# A nanobody against a Gemmatimonadales acyl carrier protein

Target, acyl carrier protein from a Gemmatimonadales bacterium: MGDESRISSRVRQLLAQVLDVPPDSIGPGFSADSTGGWTSLNHLMLVSQLESEFEVVFSNQEIGELTSFTAIIEALGRRLDAGT

Starting nanobody (VHH): DVQLVESGGGVVQPGGSLRLSCVASGYTSSFFEVGWYRQAPGKEREKVAHITDGGKTYYADSAKGRFTISRDESKNTVYLQMNSLRPEDTAAYYCRALGIESPSSYWGQGTLVTVSS

In silico complex, binder last:
Amino acid sequence: MGDESRISSRVRQLLAQVLDVPPDSIGPGFSADSTGGWTSLNHLMLVSQLESEFEVVFSNQEIGELTSFTAIIEALGRRLDAGT
Amino acid sequence: DVQLVESGGGVVQPGGSLRLSCVASGYTSSFFEVGWYRQAPGKEREKVAHITDGGKTYYADSAKGRFTISRDESKNTVYLQMNSLRPEDTAAYYCRALGIESPSSYWGQGTLVTVSS
Repeated sequence: MGDESRISSRVRQLLAQVLDVPPDSIGPGFSADSTGGWTSLNHLMLVSQLESEFEVVFSNQEIGELTSFTAIIEALGRRLDAGT
Repeated sequence: DVQLVESGGGVVQPGGSLRLSCVASGYTSSFFEVGWYRQAPGKEREKVAHITDGGKTYYADSAKGRFTISRDESKNTVYLQMNSLRPEDTAAYYCRALGIESPSSYWGQGTLVTVSS
């Protein structure tokens, strides 16, 4: 129970890698609307890497909703909790 | 309309091989990624392998060394060669394509693979 979960930390790393931004710039308000590098291609790359990293499969609706740091964490929480 | 059609499933003994095909039609640009997924009875769907439009591949640990994903762009077809099959590989196998146009993903109807002695 630190300030950041393992899920949150790993998502931050993936976002930083895919979007080529500093990890420190990724906080609760970070979203496709707040950054210029979240292109459609980078979005699909992010989705693919999230699925591989966390061993989940997102629905079409979820793919369209994975547009912020917090939305991604919430979606992963639902998928990982449902799987366990 | 975009369609993905899987084929090549069947019943095979342990240690056997199958080659699955996923044929895409109705999409005017290349897909970012095409992957094979499977769902065994009572389990959630899981990724088996994917290949990107640049040819980069990914394999789940359960598939590494036994399965090979490949693409023939001239036929809009992605293959999954499955060797050394085991009973735990029994599942419905699905093809999914990711693309930048809406909707972002498309699924086929699936092809059944049964591995039993």

The site comprised the target's helical residues S40, L41, H43, L44, M45, S48, E51, S52, N60 and I63, and loop residues E55, V57 and F58. Residues are numbered sequentially along each chain, without an antibody numbering scheme. All structures and binding effects described here were computed, not measured.

In the starting nanobody, CDR1 residue F32 lay against target L41, L44 and M45, while E33 hydrogen-bonded to target S48. Framework Y37 and W107 covered target V57, and framework K47 and CDR2 Y58 met target S52. In CDR3, R96 formed a salt bridge with target E51, I100 rested on target S40 and L44, and S105 hydrogen-bonded to target N60 through backbone and side chain. Each mutant was built on the best design so far, called the parent.

## 1. F32I/S104I

F32I/S104I, compared with the parent, was predicted to reduce affinity for the target. The F32 ring had spanned target L41, L44 and M45, whereas isoleucine reached only L44. In CDR3, I104 gained packing on target N60, and P103 replaced I100 against target L44. Poorer coverage of the hydrophobic patch may have outweighed the gains.

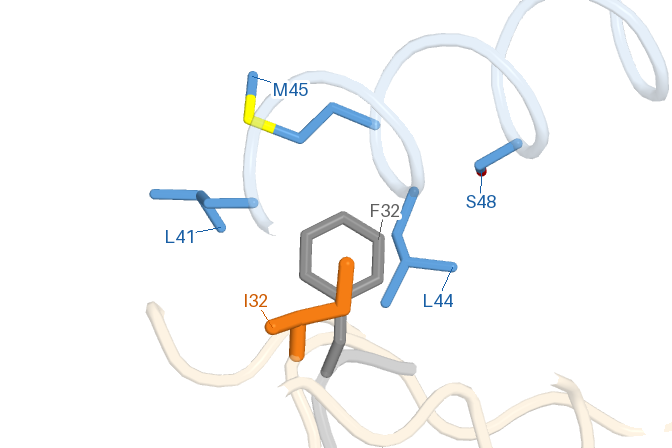
F32I near target L41, L44, M45 and S48, with the old side chain gray, the new one orange and target residues blue. Here and below, any dashes link polar atoms that lie close in one sampled model; a bond that most other predictions lack is treated as absent in the text.

## 2. R96N/G99P/S104F

In the presence of R96N/G99P/S104F, predicted binding appeared greatly diminished. No reliable pose emerged, so the new contacts were unknown. Asparagine could not reproduce the salt bridge from R96 to target E51, although a rigid proline or a bulky phenylalanine could also have disturbed CDR3.

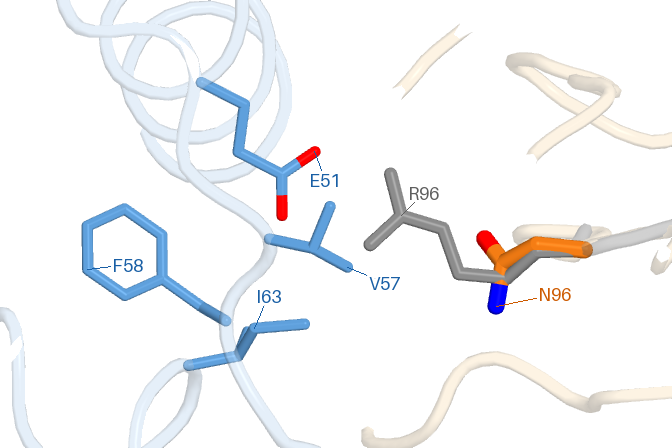
R96N laid onto the parent's pose, near target E51, V57, F58 and I63.

## 3. I100Y/P103W

The binder was modified through I100Y/P103W, and its predicted affinity fell. W103 made a hydrogen bond to target S40 and packed against target S40, H43, L44 and T67, far beyond proline's reach. Y100, however, only grazed target L41 and L44, losing isoleucine's hold on S40 and L44. A broader contact from one residue did not ensure a better design.

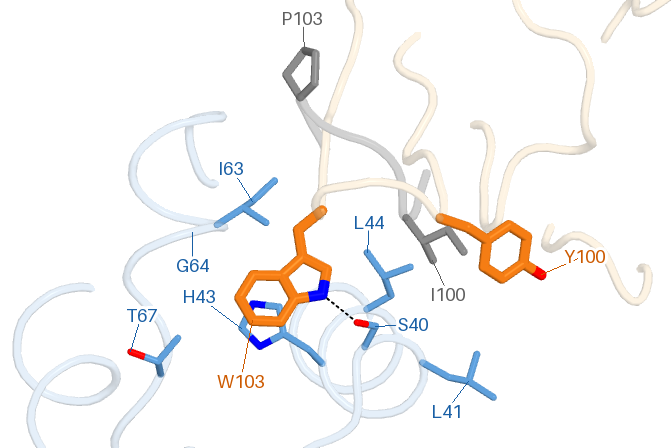
P103W and I100Y near target S40, L41, H43, L44 and T67, with the old binder laid onto the new pose.

## 4. G99T/S104G

For G99T/S104G, the computed effect on binding was unfavorable. Both CDR3 positions stayed at the fringe of the interface, with T99 brushing target L44 and G104 brushing target L44 and N60. Neighboring I100 lost its packing on target S40. These small differences did not clearly explain the result.

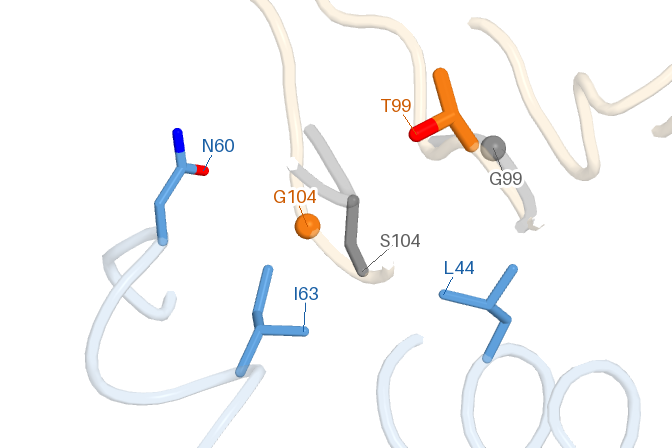
S104G and G99T near target L44, N60 and I63.

## 5. T52N/G99V/S104Q

T52N/G99V/S104Q, compared with the parent, was predicted to enhance affinity. The longer Q104 packed against target N60, which serine had only skimmed. V99 remained marginal at target L44, and CDR2 position 52 had no stable contact before or after.

Elsewhere, binder R96 gained a hydrogen bond to the target F58 backbone, L98 settled on target L44 and P103 on target S40, while I100 loosened from both. This suggested a reseating of CDR3, though no single change could be credited. All three were carried forward.

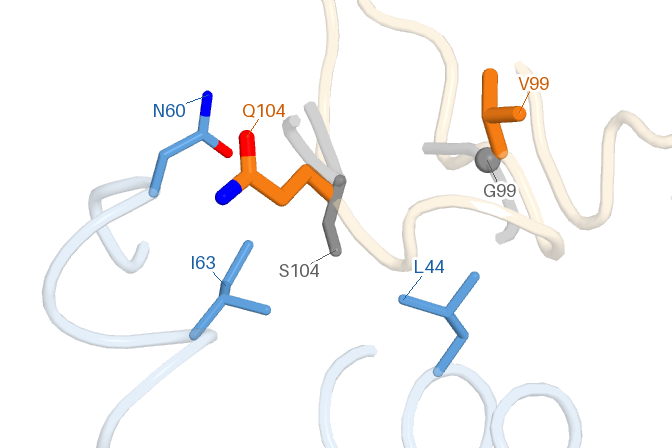
S104Q and G99V near target L44, N60 and I63.

## 6. Y58S/I100V

With Y58S/I100V, predicted binding appeared essentially unaffected. Serine gave up the CDR2 tyrosine's packing on target S52, and V100 touched target S40, L41 and L44 as lightly as isoleucine had. The Y58 contact therefore seemed dispensable in this background. The parent was retained.

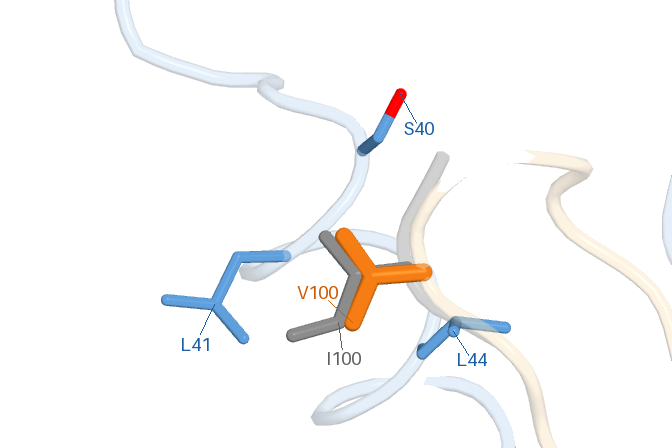
I100V near target S40, L41 and L44.

## 7. Y58F/S105I

After modification by Y58F/S105I, modelled affinity fell sharply. Binder F58 still lay against target S52, but I105 traded serine's hydrogen bonding with target N60 for packing on target L44 and I63. Binder Q104 also left target N60, and R96 lost its bond to the target F58 backbone. A new hydrogen bond from binder Y37 to target E51 did not compensate. The branched side chain probably displaced this end of CDR3.

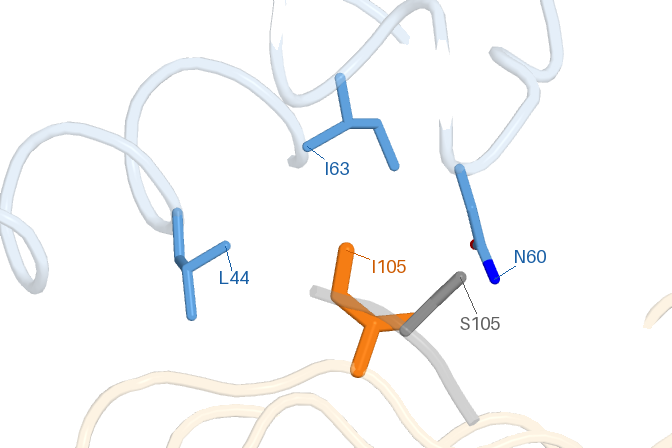
S105I near target L44, N60 and I63.

## 8. R96Y/I100Y/S105D

The predicted effect of R96Y/I100Y/S105D on binding was strongly unfavorable. The mutant could not be placed confidently on the target. It lacked the arginine that had engaged target E51 and the F58 backbone, as well as the serine at target N60. Losing a positive charge and adding a negative one plausibly suited the surface around E51 poorly.

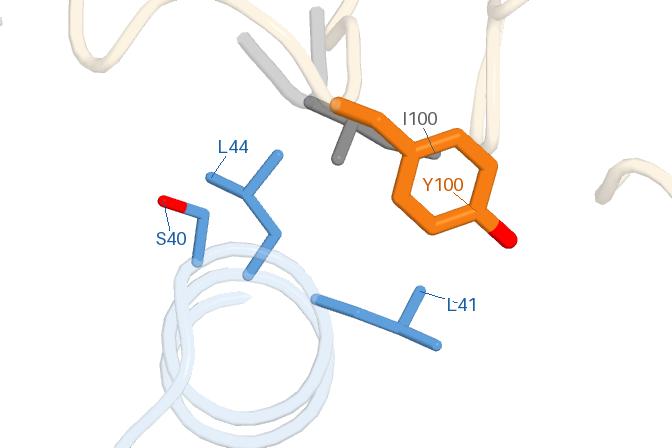
I100Y laid onto the parent's pose, near target S40, L41 and L44.

## 9. P103V/Q104L

Relative to the parent, P103V/Q104L was predicted to increase affinity. Proline had rested on target S40 and L44, while valine packed on target H43 and L44. L104 kept the contact with target N60, and binder L98 eased away from target L44. A compact hydrophobic side chain may have fitted well between the histidine ring and the leucine, although the changes were not tested separately. Both passed into the new parent.

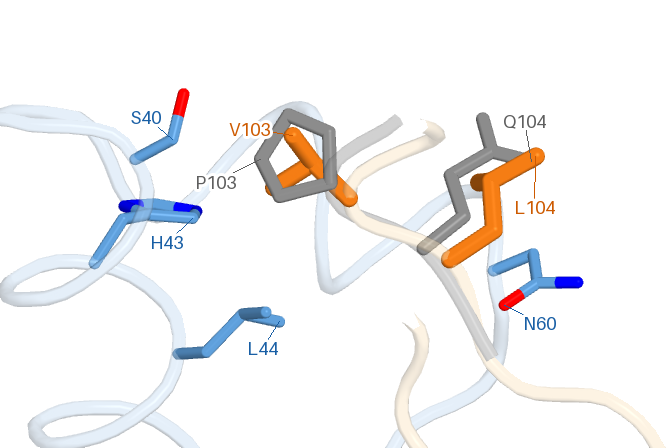
P103V and Q104L near target S40, H43, L44 and N60.

## 10. Y58W/S105D

In the presence of Y58W/S105D, computed binding appeared much diminished. W58 preserved the packing on target S52. D105 hydrogen-bonded to target N60 and pressed against N60 and I63, but the backbone hydrogen bond disappeared, as did the packing of binder L104 on N60. Binder Y37 again gained a bond to target E51. The resemblance to mutant 7 suggested that a larger residue at 105 kept the binder's backbone from N60.

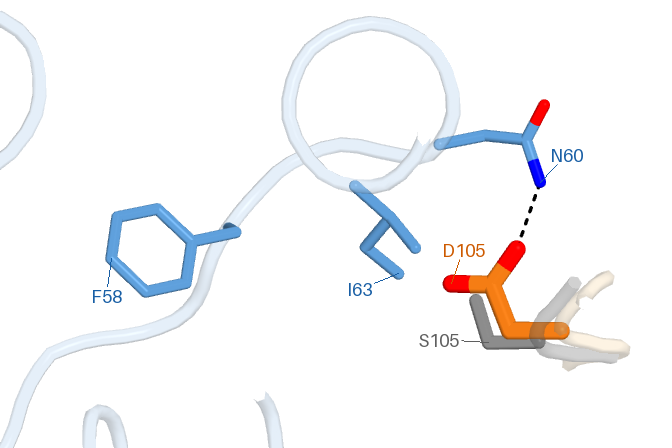
S105D near target F58, N60 and I63.

## 11. L98Y/S105D

The binder was altered by L98Y/S105D, and its predicted affinity dropped steeply. No dependable pose was obtained. L98 had lightly touched target L44, S48 and I63, where a tyrosine might have been crowded. S105D had already appeared in other poorly performing mutants, so the cost of L98Y itself remained uncertain.

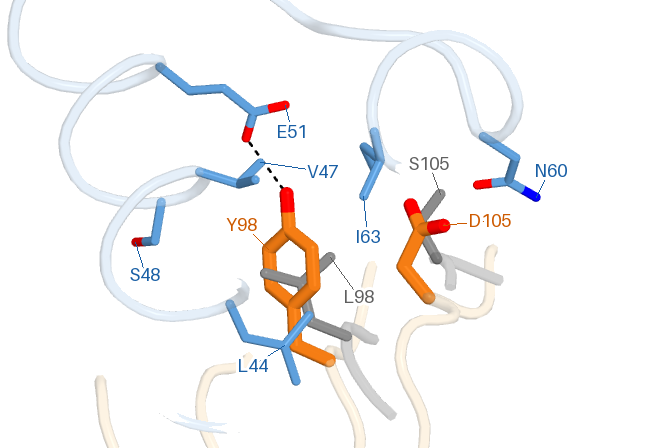
L98Y and S105D near target L44, V47, S48, E51, N60 and I63.

## 12. R96G/L98F/V99I

For R96G/L98F/V99I, the modelled effect on binding was highly unfavorable. The position of the binder was again unresolved. Glycine left no side chain to reach target E51 or the F58 backbone, while the other changes enlarged residues that had only grazed the target around L44. Loss of the arginine was a likely cause, with crowding a possible contributor.

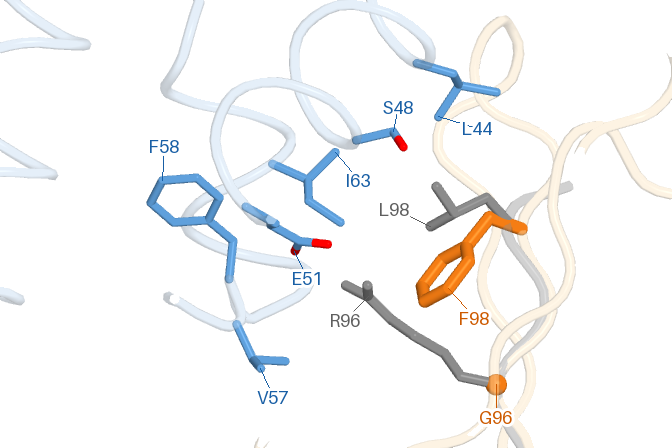
L98F and R96G laid onto the parent's pose, near target L44, S48, E51, V57, F58 and I63.

## 13. H50Y/R96K

H50Y/R96K, compared with the parent, was predicted to reduce affinity greatly. Although lysine kept the positive charge, no trustworthy pose resulted. Arginine's longer side chain and flat guanidinium group may have been needed to engage the target around E51. However, CDR2 H50 had sat close to target S48 and S52, and a tyrosine there could also have interfered.

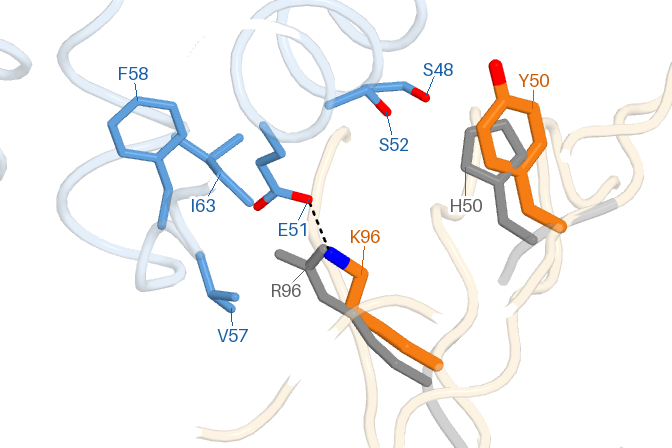
R96K and H50Y near target S48, E51, S52, V57, F58 and I63.

## 14. F32V/R96Y/V103L

With F32V/R96Y/V103L, predicted binding appeared severely diminished. The mutant had no credible pose. It altered the ring on target L44 and M45, the salt bridge to target E51 and the valine on target H43 and L44 all at once. The result matched the other R96 replacements and revealed little about leucine at 103.

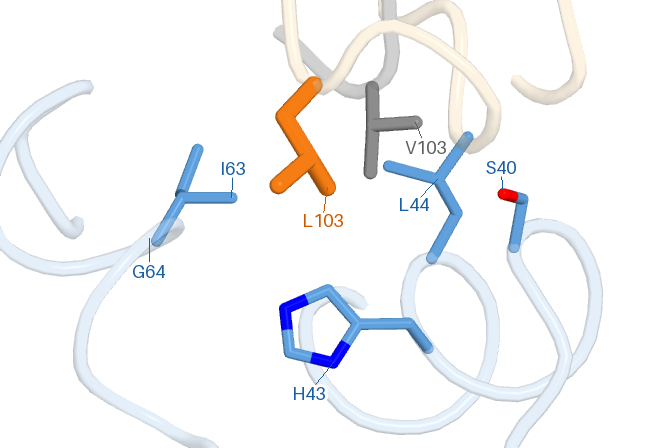
V103L laid onto the parent's pose, near target S40, H43, L44, I63 and G64.

## 15. L98T/V103D

Through L98T/V103D, the binder's computed affinity fell substantially. T98 packed on target L44, which leucine had only brushed. D103 also touched L44 and hydrogen-bonded to target S40, but lost valine's packing on target H43. Binder S105 lost its side-chain bond to target N60. Stripping water from a carboxylate beside a leucine may have cost more than the new hydrogen bond returned.

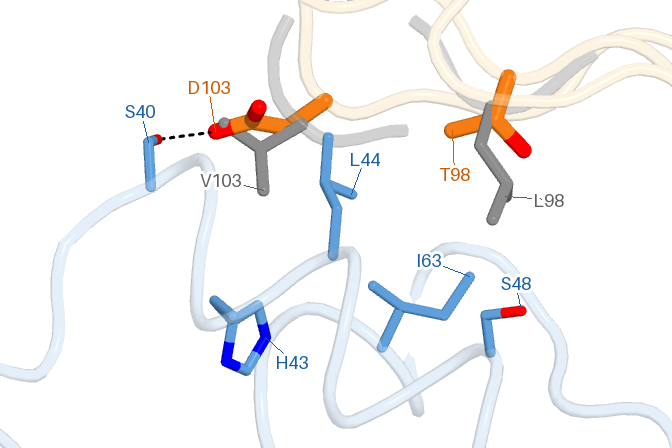
V103D and L98T near target S40, H43, L44, S48 and I63.

## 16. F31I/L104Q

The predicted effect of F31I/L104Q on binding was favorable. CDR1 position 31 made no lasting contact with either side chain, and Q104 packed on target N60 as leucine had. Binder L98 regained its packing on target L44. The contacts offered little further explanation, and an indirect effect on loop shape was possible. This mutant became the parent, keeping V103 while restoring glutamine at 104.

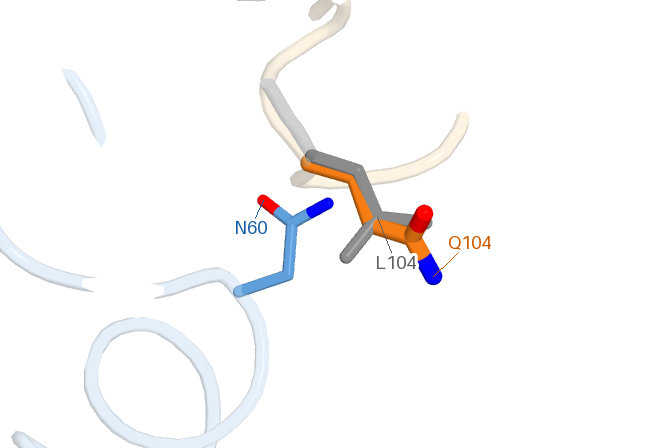
L104Q near target N60.

## 17. E33I/Y58R

Against the parent, E33I/Y58R was predicted to lower affinity. Isoleucine could not keep the hydrogen bond from CDR1 E33 to target S48 and made only a glancing contact. R58 still packed on target S52. Leaving the S48 hydroxyl without its partner was the more evident explanation, though a cost from the arginine could not be excluded.

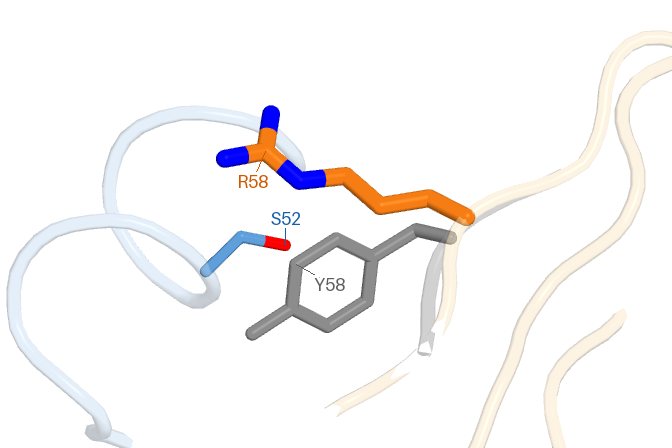
Y58R near target S52.

## 18. F32V/Y58N/L98M

In the presence of F32V/Y58N/L98M, modelled binding appeared diminished. V32 reached target L41 and L44 but not M45. N58 replaced packing on target S52 with a hydrogen bond, and M98 stayed on target L44. Binder I100 gained packing on target S40, while V103 lost target H43. As in mutant 1, a smaller residue at 32 covered less of the hydrophobic patch, which may have contributed.

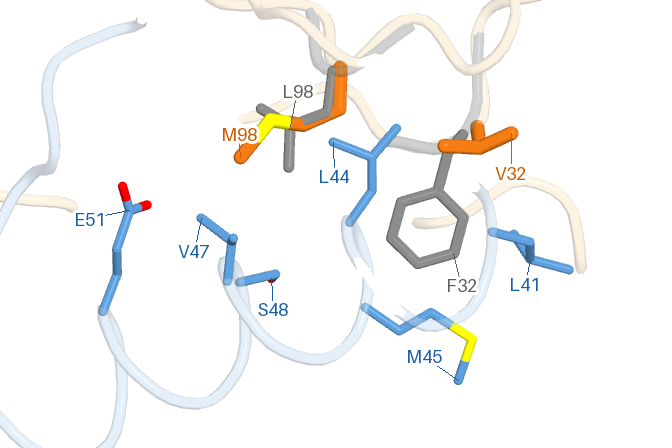
F32V and L98M near target L41, L44, M45, V47, S48 and E51.

## 19. S102T/Q104L/S105A

The binder was modified through S102T/Q104L/S105A, and its predicted affinity held roughly steady. Position 102 remained without a stable contact, and L104 packed on target N60. A105 lacked serine's hydroxyl but kept the backbone hydrogen bond to N60, while binder R96 lost its bond to the target F58 backbone. Alongside the isoleucine and aspartate mutants, this suggested that small size mattered more at 105 than the hydroxyl. The parent was kept.

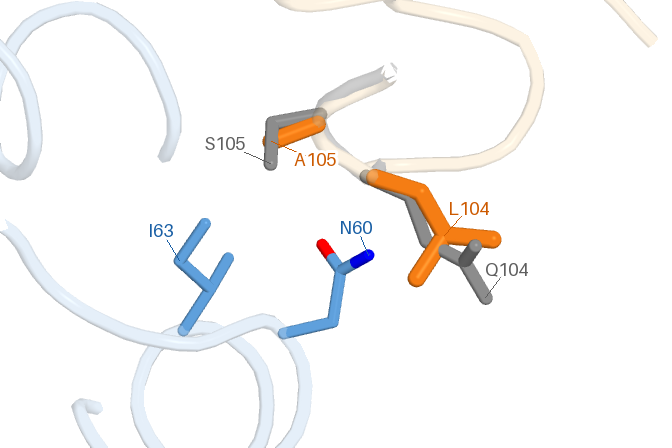
S105A and Q104L near target N60 and I63.

## The final design

The best design was mutant 16, which differed from the start by F31I/T52N/G99V/P103V/S104Q. It was predicted to bind far better than the starting nanobody, with a confidently modelled interface.

Final sequence: DVQLVESGGGVVQPGGSLRLSCVASGYTSSIFEVGWYRQAPGKEREKVAHINDGGKTYYADSAKGRFTISRDESKNTVYLQMNSLRPEDTAAYYCRALVIESVQSYWGQGTLVTVSS

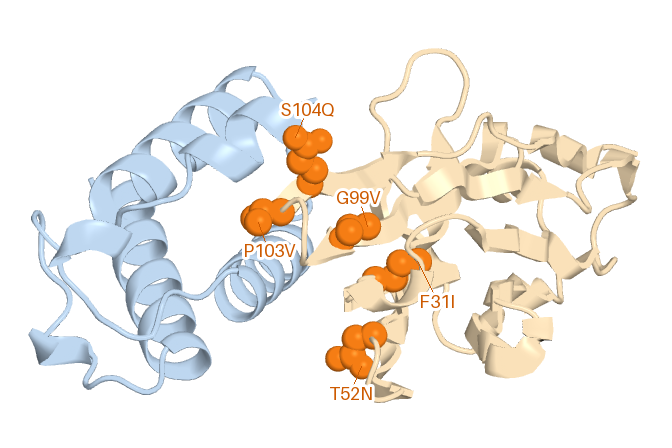
The final complex, with the target pale blue, the binder pale orange and side chains that differ from the start as orange spheres.

## What the target wants from a binder

The predictions favored hydrophobic coverage of the target helix, with a broad ring at binder position 32 across target L41, L44 and M45. Aliphatic L98, I100 and V103 completed that coverage on target L44, L41 and H43. Smaller residues at 32, aromatic residues at 98 and aspartate at 103 appeared only in mutants that fared worse.

Among polar contacts, the predictions favored arginine at 96 facing target E51. Every mutant that replaced it, even with lysine, lost a reliable pose, although each carried other changes. At target N60 they favored a small residue at 105, serine or alanine, that preserved the backbone hydrogen bond, with glutamine or leucine alongside at 104. Isoleucine and aspartate at 105 looked best avoided. A hydrogen-bond partner for target S48, supplied by E33, also seemed worth keeping.

Binder Y58 appeared less essential. The framework contacts of Y37 and W107 with target V57, and of K47 with target S52, persisted, but those residues were never varied. Binder D61 ended up near the like-charged target E55, a possible repulsion that remained untested.